# Designing a nanobody against a bacterial CPCC domain protein

The target is a cysteine-rich CPCC domain-containing protein from bacteria: MRKDWFEWYVNELGKAKKWVKFRARYLCPCCFMPTLDERASYDICPICFWEDDGQDSDDADVVRYGPNSDYSLTEARINFNKLFTMYRKTEANIDLLALLRKRETGRRTLYEALQNAIESNSDDDWSIAMDIEVRYRELDFDS

The starting nanobody, numbered sequentially rather than by an antibody scheme: EVQLVESGGGLVQAGGSLRLSCVASGIISDDDIMAWYRQPPGNERDWVATIYKDRALFADSVKGRFTVSRDNAKNTLYLQMNSLEPEDTATYYCWDLDNFIWGQGTLVTVSS

The two are predicted to dock like this:
Amino acid sequence: MRKDWFEWYVNELGKAKKWVKFRARYLCPCCFMPTLDERASYDICPICFWEDDGQDSDDADVVRYGPNSDYSLTEARINFNKLFTMYRKTEANIDLLALLRKRETGRRTLYEALQNAIESNSDDDWSIAMDIEVRYRELDFDS
Amino acid sequence: EVQLVESGGGLVQAGGSLRLSCVASGIISDDDIMAWYRQPPGNERDWVATIYKDRALFADSVKGRFTVSRDNAKNTLYLQMNSLEPEDTATYYCWDLDNFIWGQGTLVTVSS
């Protein structure tokens, strides 16, 4: 049975003093994967494109009008679950979403590798996920 | 240009086995990150497995039933599918991360 990653994230957040980590990485509050080197540093998650302004579950409904425009974290999580990106499906976003679908396979390959590494908690699976991330980030511009 | 060609699909009864091949037109190595995806009829493509060096990762739905290997001398990636179920019916694709390319796919139909 497939893991409920939202439920898992909320449970881990409840155990943490501040922010959730996995293997020296912080979990992205939108897609729950360990893609952030620091929290609240405006790093953009390579999987869901949430730009981390420090929001998390306790203020997820707030729209800050910062780097994530008029999106709340709550909406971003819903959009990611449905569309594999933080962005909403609107007439204004149709071309953006079509572009992101062309690159979706790489993001999904990384996403699945990270999920496997969390579930196994094995050094080898983590190393594979990190190598995939490096390659994915380096290939972002080549096409 | 690298091209990928899948083969080995066909009709098989539930509980049966198939071995899929993905032949690359260019040289592949253990450093290449390659994956199998599948697209069930009328559905989105789903991740099946990733292989990198001597390690493989699998989707939960296929763990324990599928294995992946590569033969670098033949530029070929393999997917061994055992204990097949009707839900495994799909077009299977190989994919190469470094080249962002898909094969044409090979159809697997599992009958009950």

Nothing was measured in a lab, and every structure and effect on binding here is a model's prediction.

Trial 1. The nanobody mutation I33Y, in CDR1, was predicted to be strongly deleterious. I33 had rested against I132 and R135 on a target helix, and with tyrosine there the model found no reliable binding orientation. The larger ring probably did not fit. The starting design remained the reference, the best design so far.

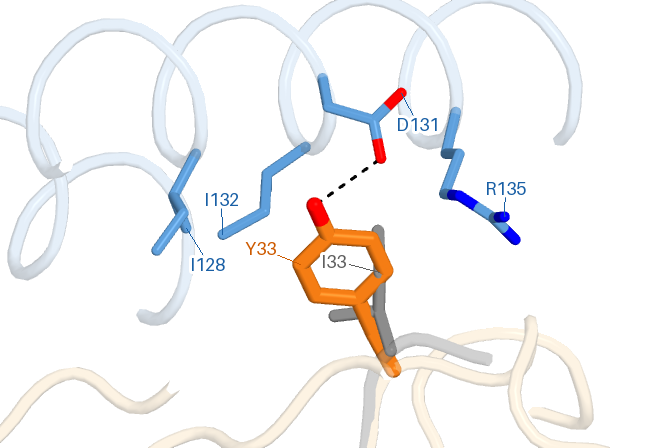
I33Y near target I128, D131, I132 and R135, with the old side chain gray, the new one orange and target residues blue. Throughout, dashed lines are the polar contacts of just the one model drawn; some don't hold up in repeat predictions, and the text doesn't count them.

Trial 2. With R55K and L57I in CDR2 and F100D in CDR3, predicted affinity decreased. The salt bridge from position 55 moved from target D125 to D124. I57 still touched target A113 and N116 but no longer I128, while D100 gave up the phenylalanine's contact with target L139 and only grazed R103. Lost hydrophobic packing is a plausible cause, though no single mutation could be blamed.

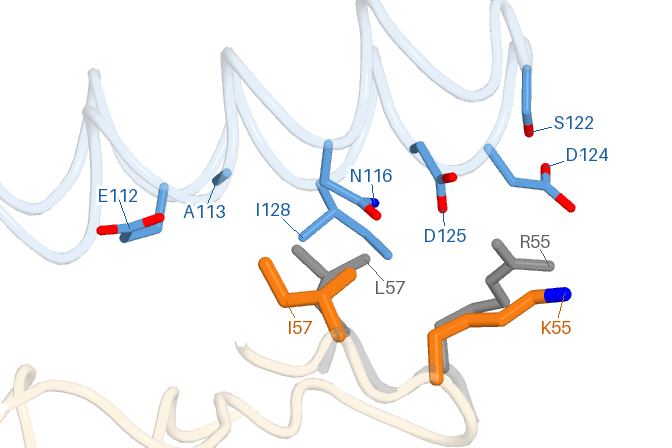
L57I and R55K with target A113, N116, D124, D125 and I128.

Trial 3. D31S and I33P in CDR1, together with D98F in CDR3, sent computed binding sharply down and left no dependable model of the complex. All the replaced residues had met target R135: D31 through a backbone hydrogen bond, I33 through packing and D98 through a salt bridge. Phenylalanine cannot supply that charge, and proline may have distorted the loop.

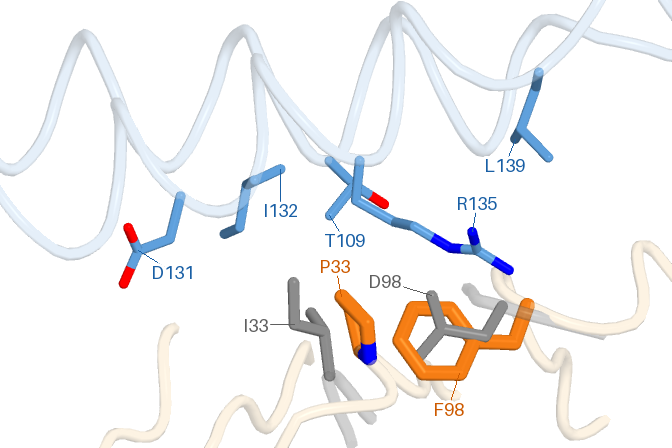
D98F and I33P near target I132, R135 and L139.

Trial 4. The combination of Y52I in CDR2 with D98E and F100V in CDR3 came out ahead in the prediction and became the reference. I52 lost the tyrosine's hydrogen bond to target D131, E98 lost the salt bridge to R135, and V100 leaned on R103 instead of L139. The gains lay elsewhere. Nanobody R55 now paired with target D131 and hydrogen-bonded to S127, and nanobody L97 settled against L139. The smaller side chains may have made room for their neighbors.

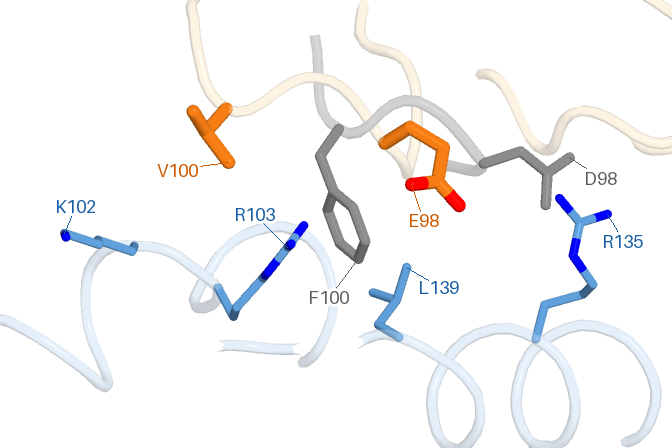
D98E and F100V with target K102, R103, R135 and L139.

Trial 5. Reverting position 98 with E98D was predicted to boost binding. Glutamate had only skimmed target R135 and L139, whereas aspartate restored the salt bridge to R135, and nanobody K63 regained a hydrogen bond to target N116. The shorter acid apparently placed its charge better, which suggests that the previous gain came from Y52I, F100V or both. The new reference carried just those two changes from the start.

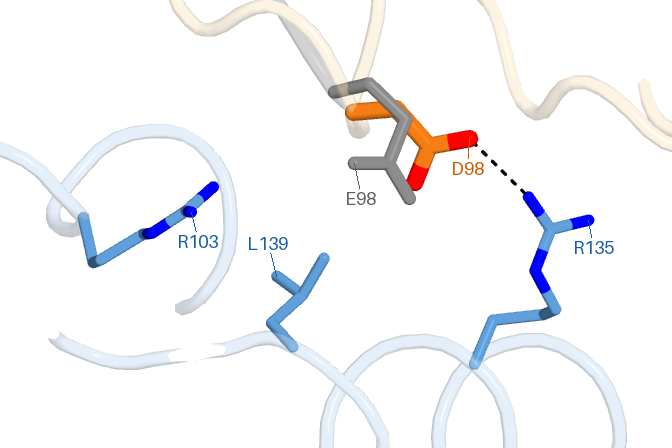
E98D beside target R103, R135 and L139.

Trial 6. For I52F, L97D and V100F, predicted affinity fell steeply, and the nanobody could not be placed with any certainty. I52 had sat against target D131, L97 against R135 and L139, and V100 against R103. Added bulk at 52 and 100 or a charge at 97 could each have disturbed that fit.

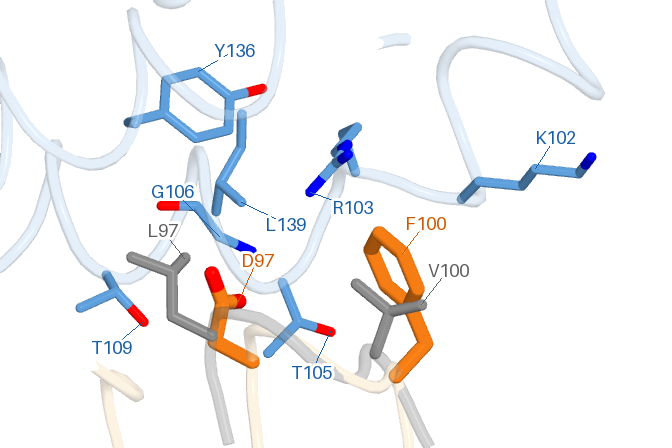
L97D and V100F near target R103, T105, G106, Y136 and L139.

Trial 7. R55T, L57M and D98E were together predicted to be highly deleterious, with no trustworthy complex to inspect. Threonine could not replace the salt bridge from R55 to target D131, and glutamate at 98 had already paired poorly with target R135. Weakening both charge pairs is a likely explanation. The effect of methionine, replacing a leucine that touched target A113, D125 and I128, was unclear.

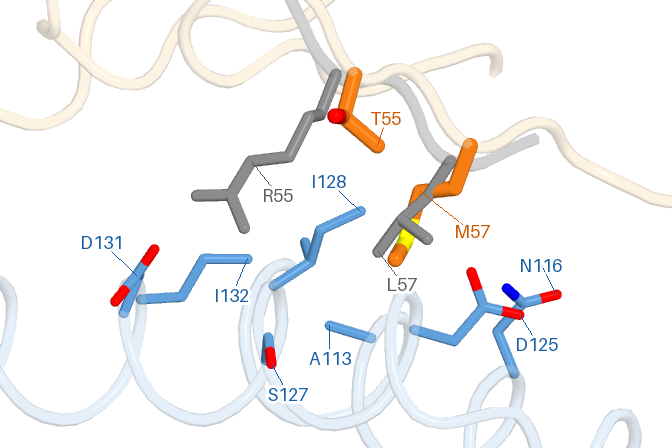
L57M and R55T near target A113, D125, S127, I128 and D131.

Trial 8. L97D alone came out far behind in the prediction. Aspartate kept the backbone hydrogen bond to target R103 and added one to the backbone of G106, but it lost the leucine's packing against R135 and L139. In the nanobody, W95 also left target G106, and framework Y37 lost its hydrogen bond to the T109 backbone. A new polar contact seemed a poor trade for nonpolar packing here.

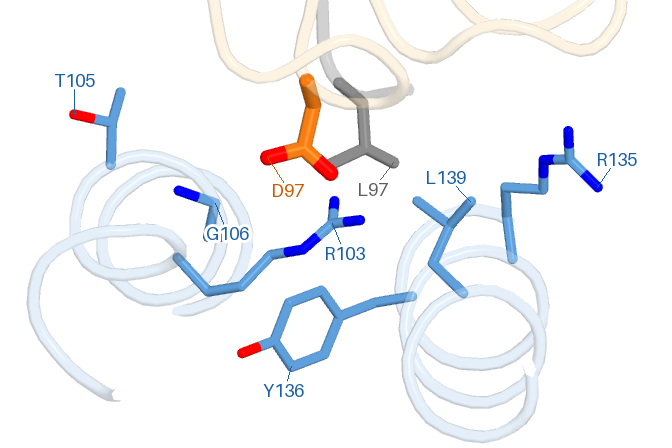
L97D with target R103, G106, R135 and L139.

Trial 9. L57F by itself was predicted to diminish binding greatly. The ring kept the contacts with target A113 and I128, left D125 and reached T109, E112 and I132, while the whole nanobody shifted. Nanobody I33 came away from target I132, and Y37 lost its hydrogen bonds to T109. New contacts, including a salt bridge from nanobody E44 to target R101, apparently did not compensate.

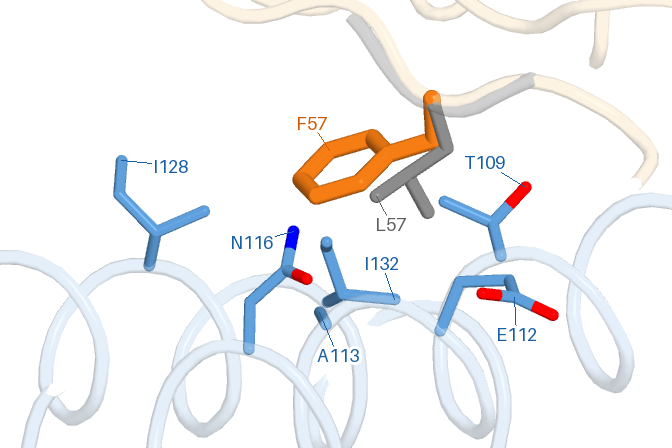
L57F with target T109, E112, A113, I128 and I132, the old binder laid onto the new pose.

Trial 10. Computed binding went far down with D31Q, R55H and the CDR3 mutation W95Q. Q31 preserved the hydrogen bond to target R135, as expected for a contact made through the backbone. H55 stayed against target I128 but engaged neither S127 nor D131, and Q95 touched T105 but no longer G106. Nanobody Y37 again lost its bonds to target T109. The missing charge at 55 and missing ring at 95 were both reasonable suspects.

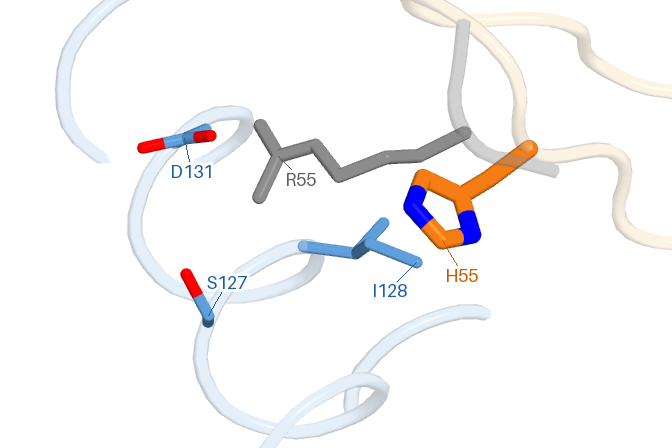
R55H beside target S127, I128 and D131.

Trial 11. On its own, I52F caused a large decrease in predicted affinity. Isoleucine had lain against target D131, and phenylalanine yielded no credible binding arrangement. Size alone was an unlikely cause, since the starting tyrosine had fitted. A ring without the hydroxyl that bonded to D131 may have been unsuitable in these surroundings.

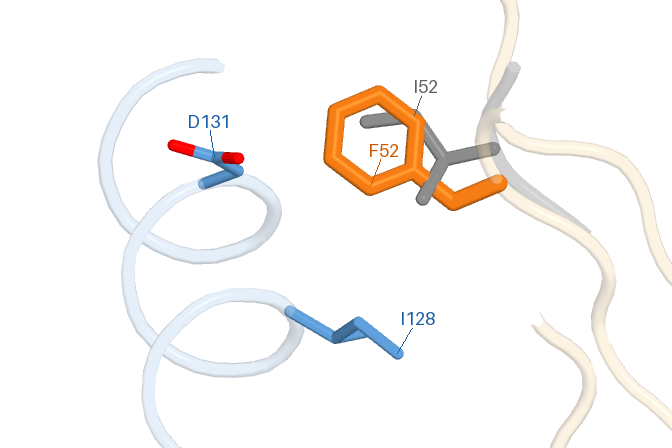
I52F near target I128 and D131.

Trial 12. The CDR2 mutations R55Y, L57F and F58L left the design well behind in the prediction, by a wide margin and without a convincing docked structure. Tyrosine removed the charge that had paired with target D131, and L57F had already fared badly alone. F58 had only brushed target N116, so its replacement was hard to judge.

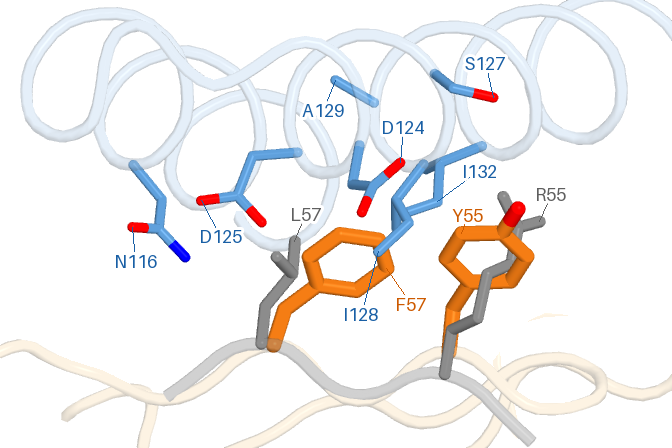
L57F and R55Y near target N116, D125, S127, I128 and I132, the variant laid onto the earlier design's pose.

Trial 13. D32E in CDR1, with I52M and L57M, was predicted to be deleterious. Position 32 stayed at the fringe of target R135. Both methionines kept the earlier contacts, with M52 adding target I128 and M57 adding N116. These contacts did not explain the decline, although flexible side chains generally pay a price for being held still.

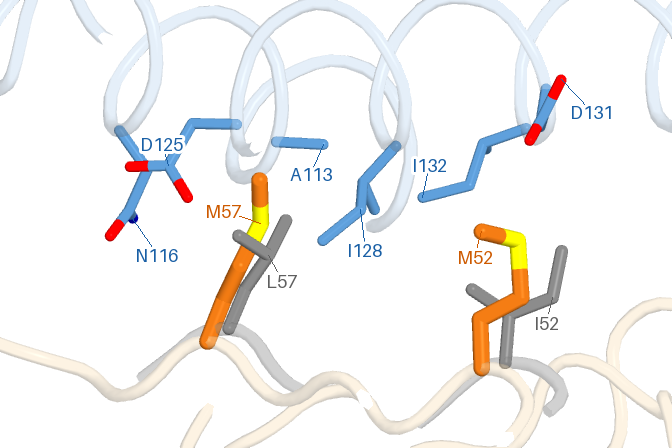
L57M and I52M with target A113, N116, D125, I128 and D131.

Trial 14. When I52F and L57F were combined with F58S, computed binding went up, and this design became the reference. The nanobody shifted, with F52 covering target I128, D131 and I132, and F57 lying across T109, E112, A113 and I132. S58 made only glancing contact with E112. In the framework, Y37 traded target T109 for E104 and T105, E44 paired with K89, and D60 escaped the like charge of E119. Each phenylalanine had been very costly alone, so the benefit depended on context. The rings may have supported each other around target I132, or the small serine may have permitted the shift.

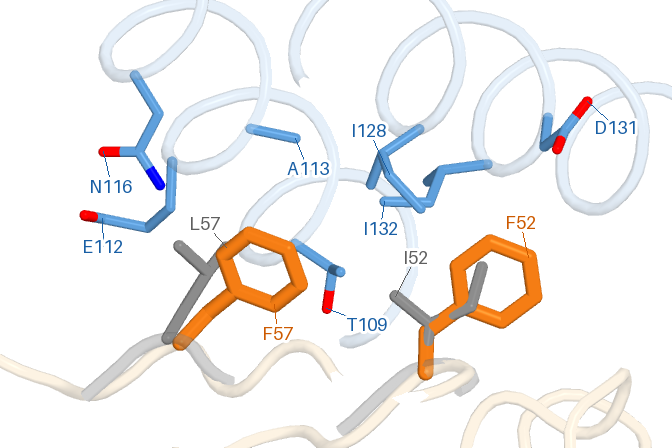
L57F and I52F with target T109, E112, A113, I128, D131 and I132, the old binder laid onto the new pose.

Trial 15. L97K was predicted to diminish binding. Leucine had nestled against target T105, R135 and L139. Lysine kept only the L139 packing and brought a positive charge close to R135, while the contact between nanobody I33 and target I132 and the salt bridge between nanobody E44 and target K89 disappeared. Repulsion may have contributed, but aspartate had also fared poorly here, pointing to a preference for a nonpolar side chain.

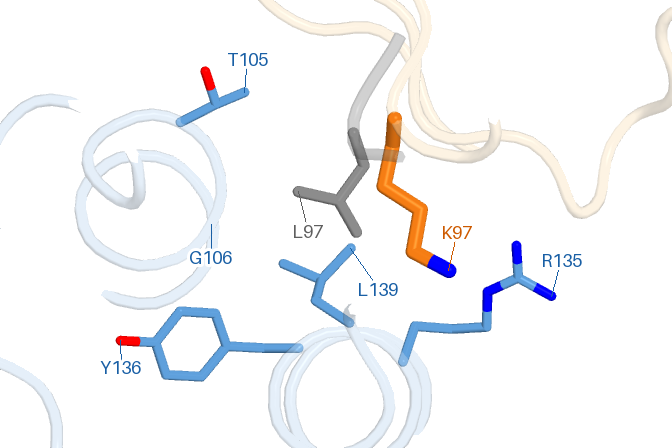
L97K with target T105, R135 and L139.

Trial 16. With I33V, F52Y and S58P, predicted affinity decreased sharply. Y52 recovered the hydrogen bond to target D131 but left I132. V33 moved from target I132 and R135 to L139, and P58 made no lasting contact. The nanobody slid, taking its Y37 from target E104 and T105 to L139 and F141. Losing hold of target I132 may have mattered, though the mutations were not tested separately.

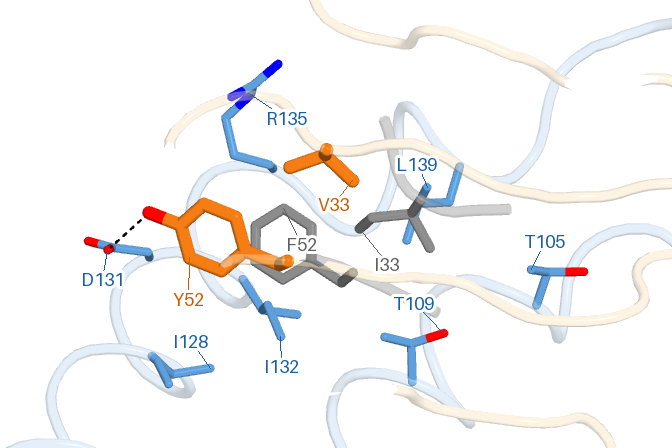
F52Y and I33V with target I128, D131, I132, R135 and L139.

Trial 17. The conservative mutation R55K was predicted to be strongly deleterious. Lysine kept the arginine's contacts with target D125 and I128 and even added a salt bridge to D124, so the local contacts did not account for the drop. However, nanobody D54 now sat near the like-charged target D124. The nanobody's Y37, E44 and L97 also lost contacts with target E104, K89 and T105, respectively. Arginine's longer, broader side chain may have held the nanobody at a better angle.

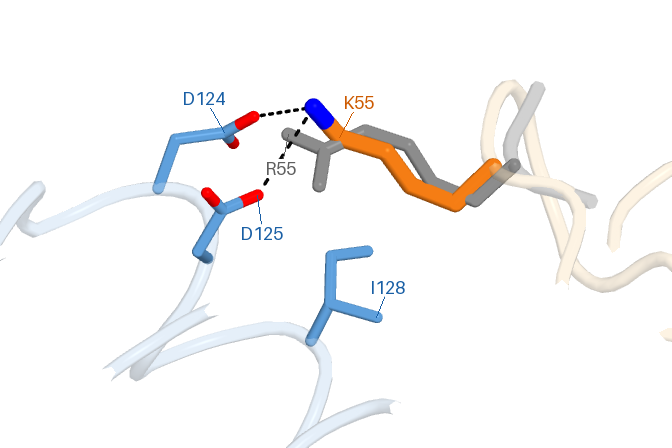
R55K beside target D124, D125 and I128.

The best design was that of trial 14, which differed from the start by Y52F, L57F, F58S and F100V. It came out far ahead of the start in the prediction, with a confidently modelled interface.

Its sequence: EVQLVESGGGLVQAGGSLRLSCVASGIISDDDIMAWYRQPPGNERDWVATIFKDRAFSADSVKGRFTVSRDNAKNTLYLQMNSLEPEDTATYYCWDLDNVIWGQGTLVTVSS

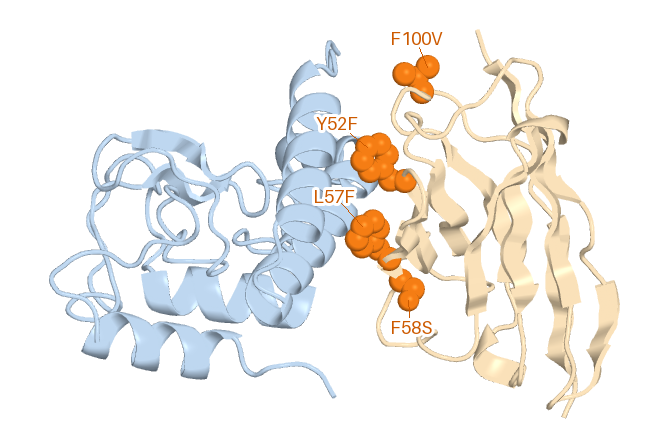
The whole final complex, with the target pale blue, the binder pale orange and side chains that differ from the start as orange spheres.

The predictions favor a binder that covers the target's helical face around T109, A113, I128 and I132 with nonpolar side chains. Nanobody F52 and F57 did this, but helped only when introduced together and alongside S58. Toward target R135 and L139, the model favors aliphatic residues, with isoleucine at nanobody position 33 and leucine at 97. Framework Y37 and W47 extended the modelled interface over target E104, T105, R108 and E112, with CDR2 T50 bonding to T109.

Around this core, the predictions favor complementary charges of the right shape: arginine at nanobody 55 for the acidic patch around target D125, and aspartate over glutamate at 98, although its salt bridge to R135 was not among the final design's main contacts. Nanobody K53, E44, D60 and K63 paired with target D131, K89, R2 and E112, respectively, but were never varied. The changes to avoid, by these predictions, are tyrosine at 33, either charge at 97, replacing R55 even with lysine, and adding phenylalanine at 52 or 57 alone.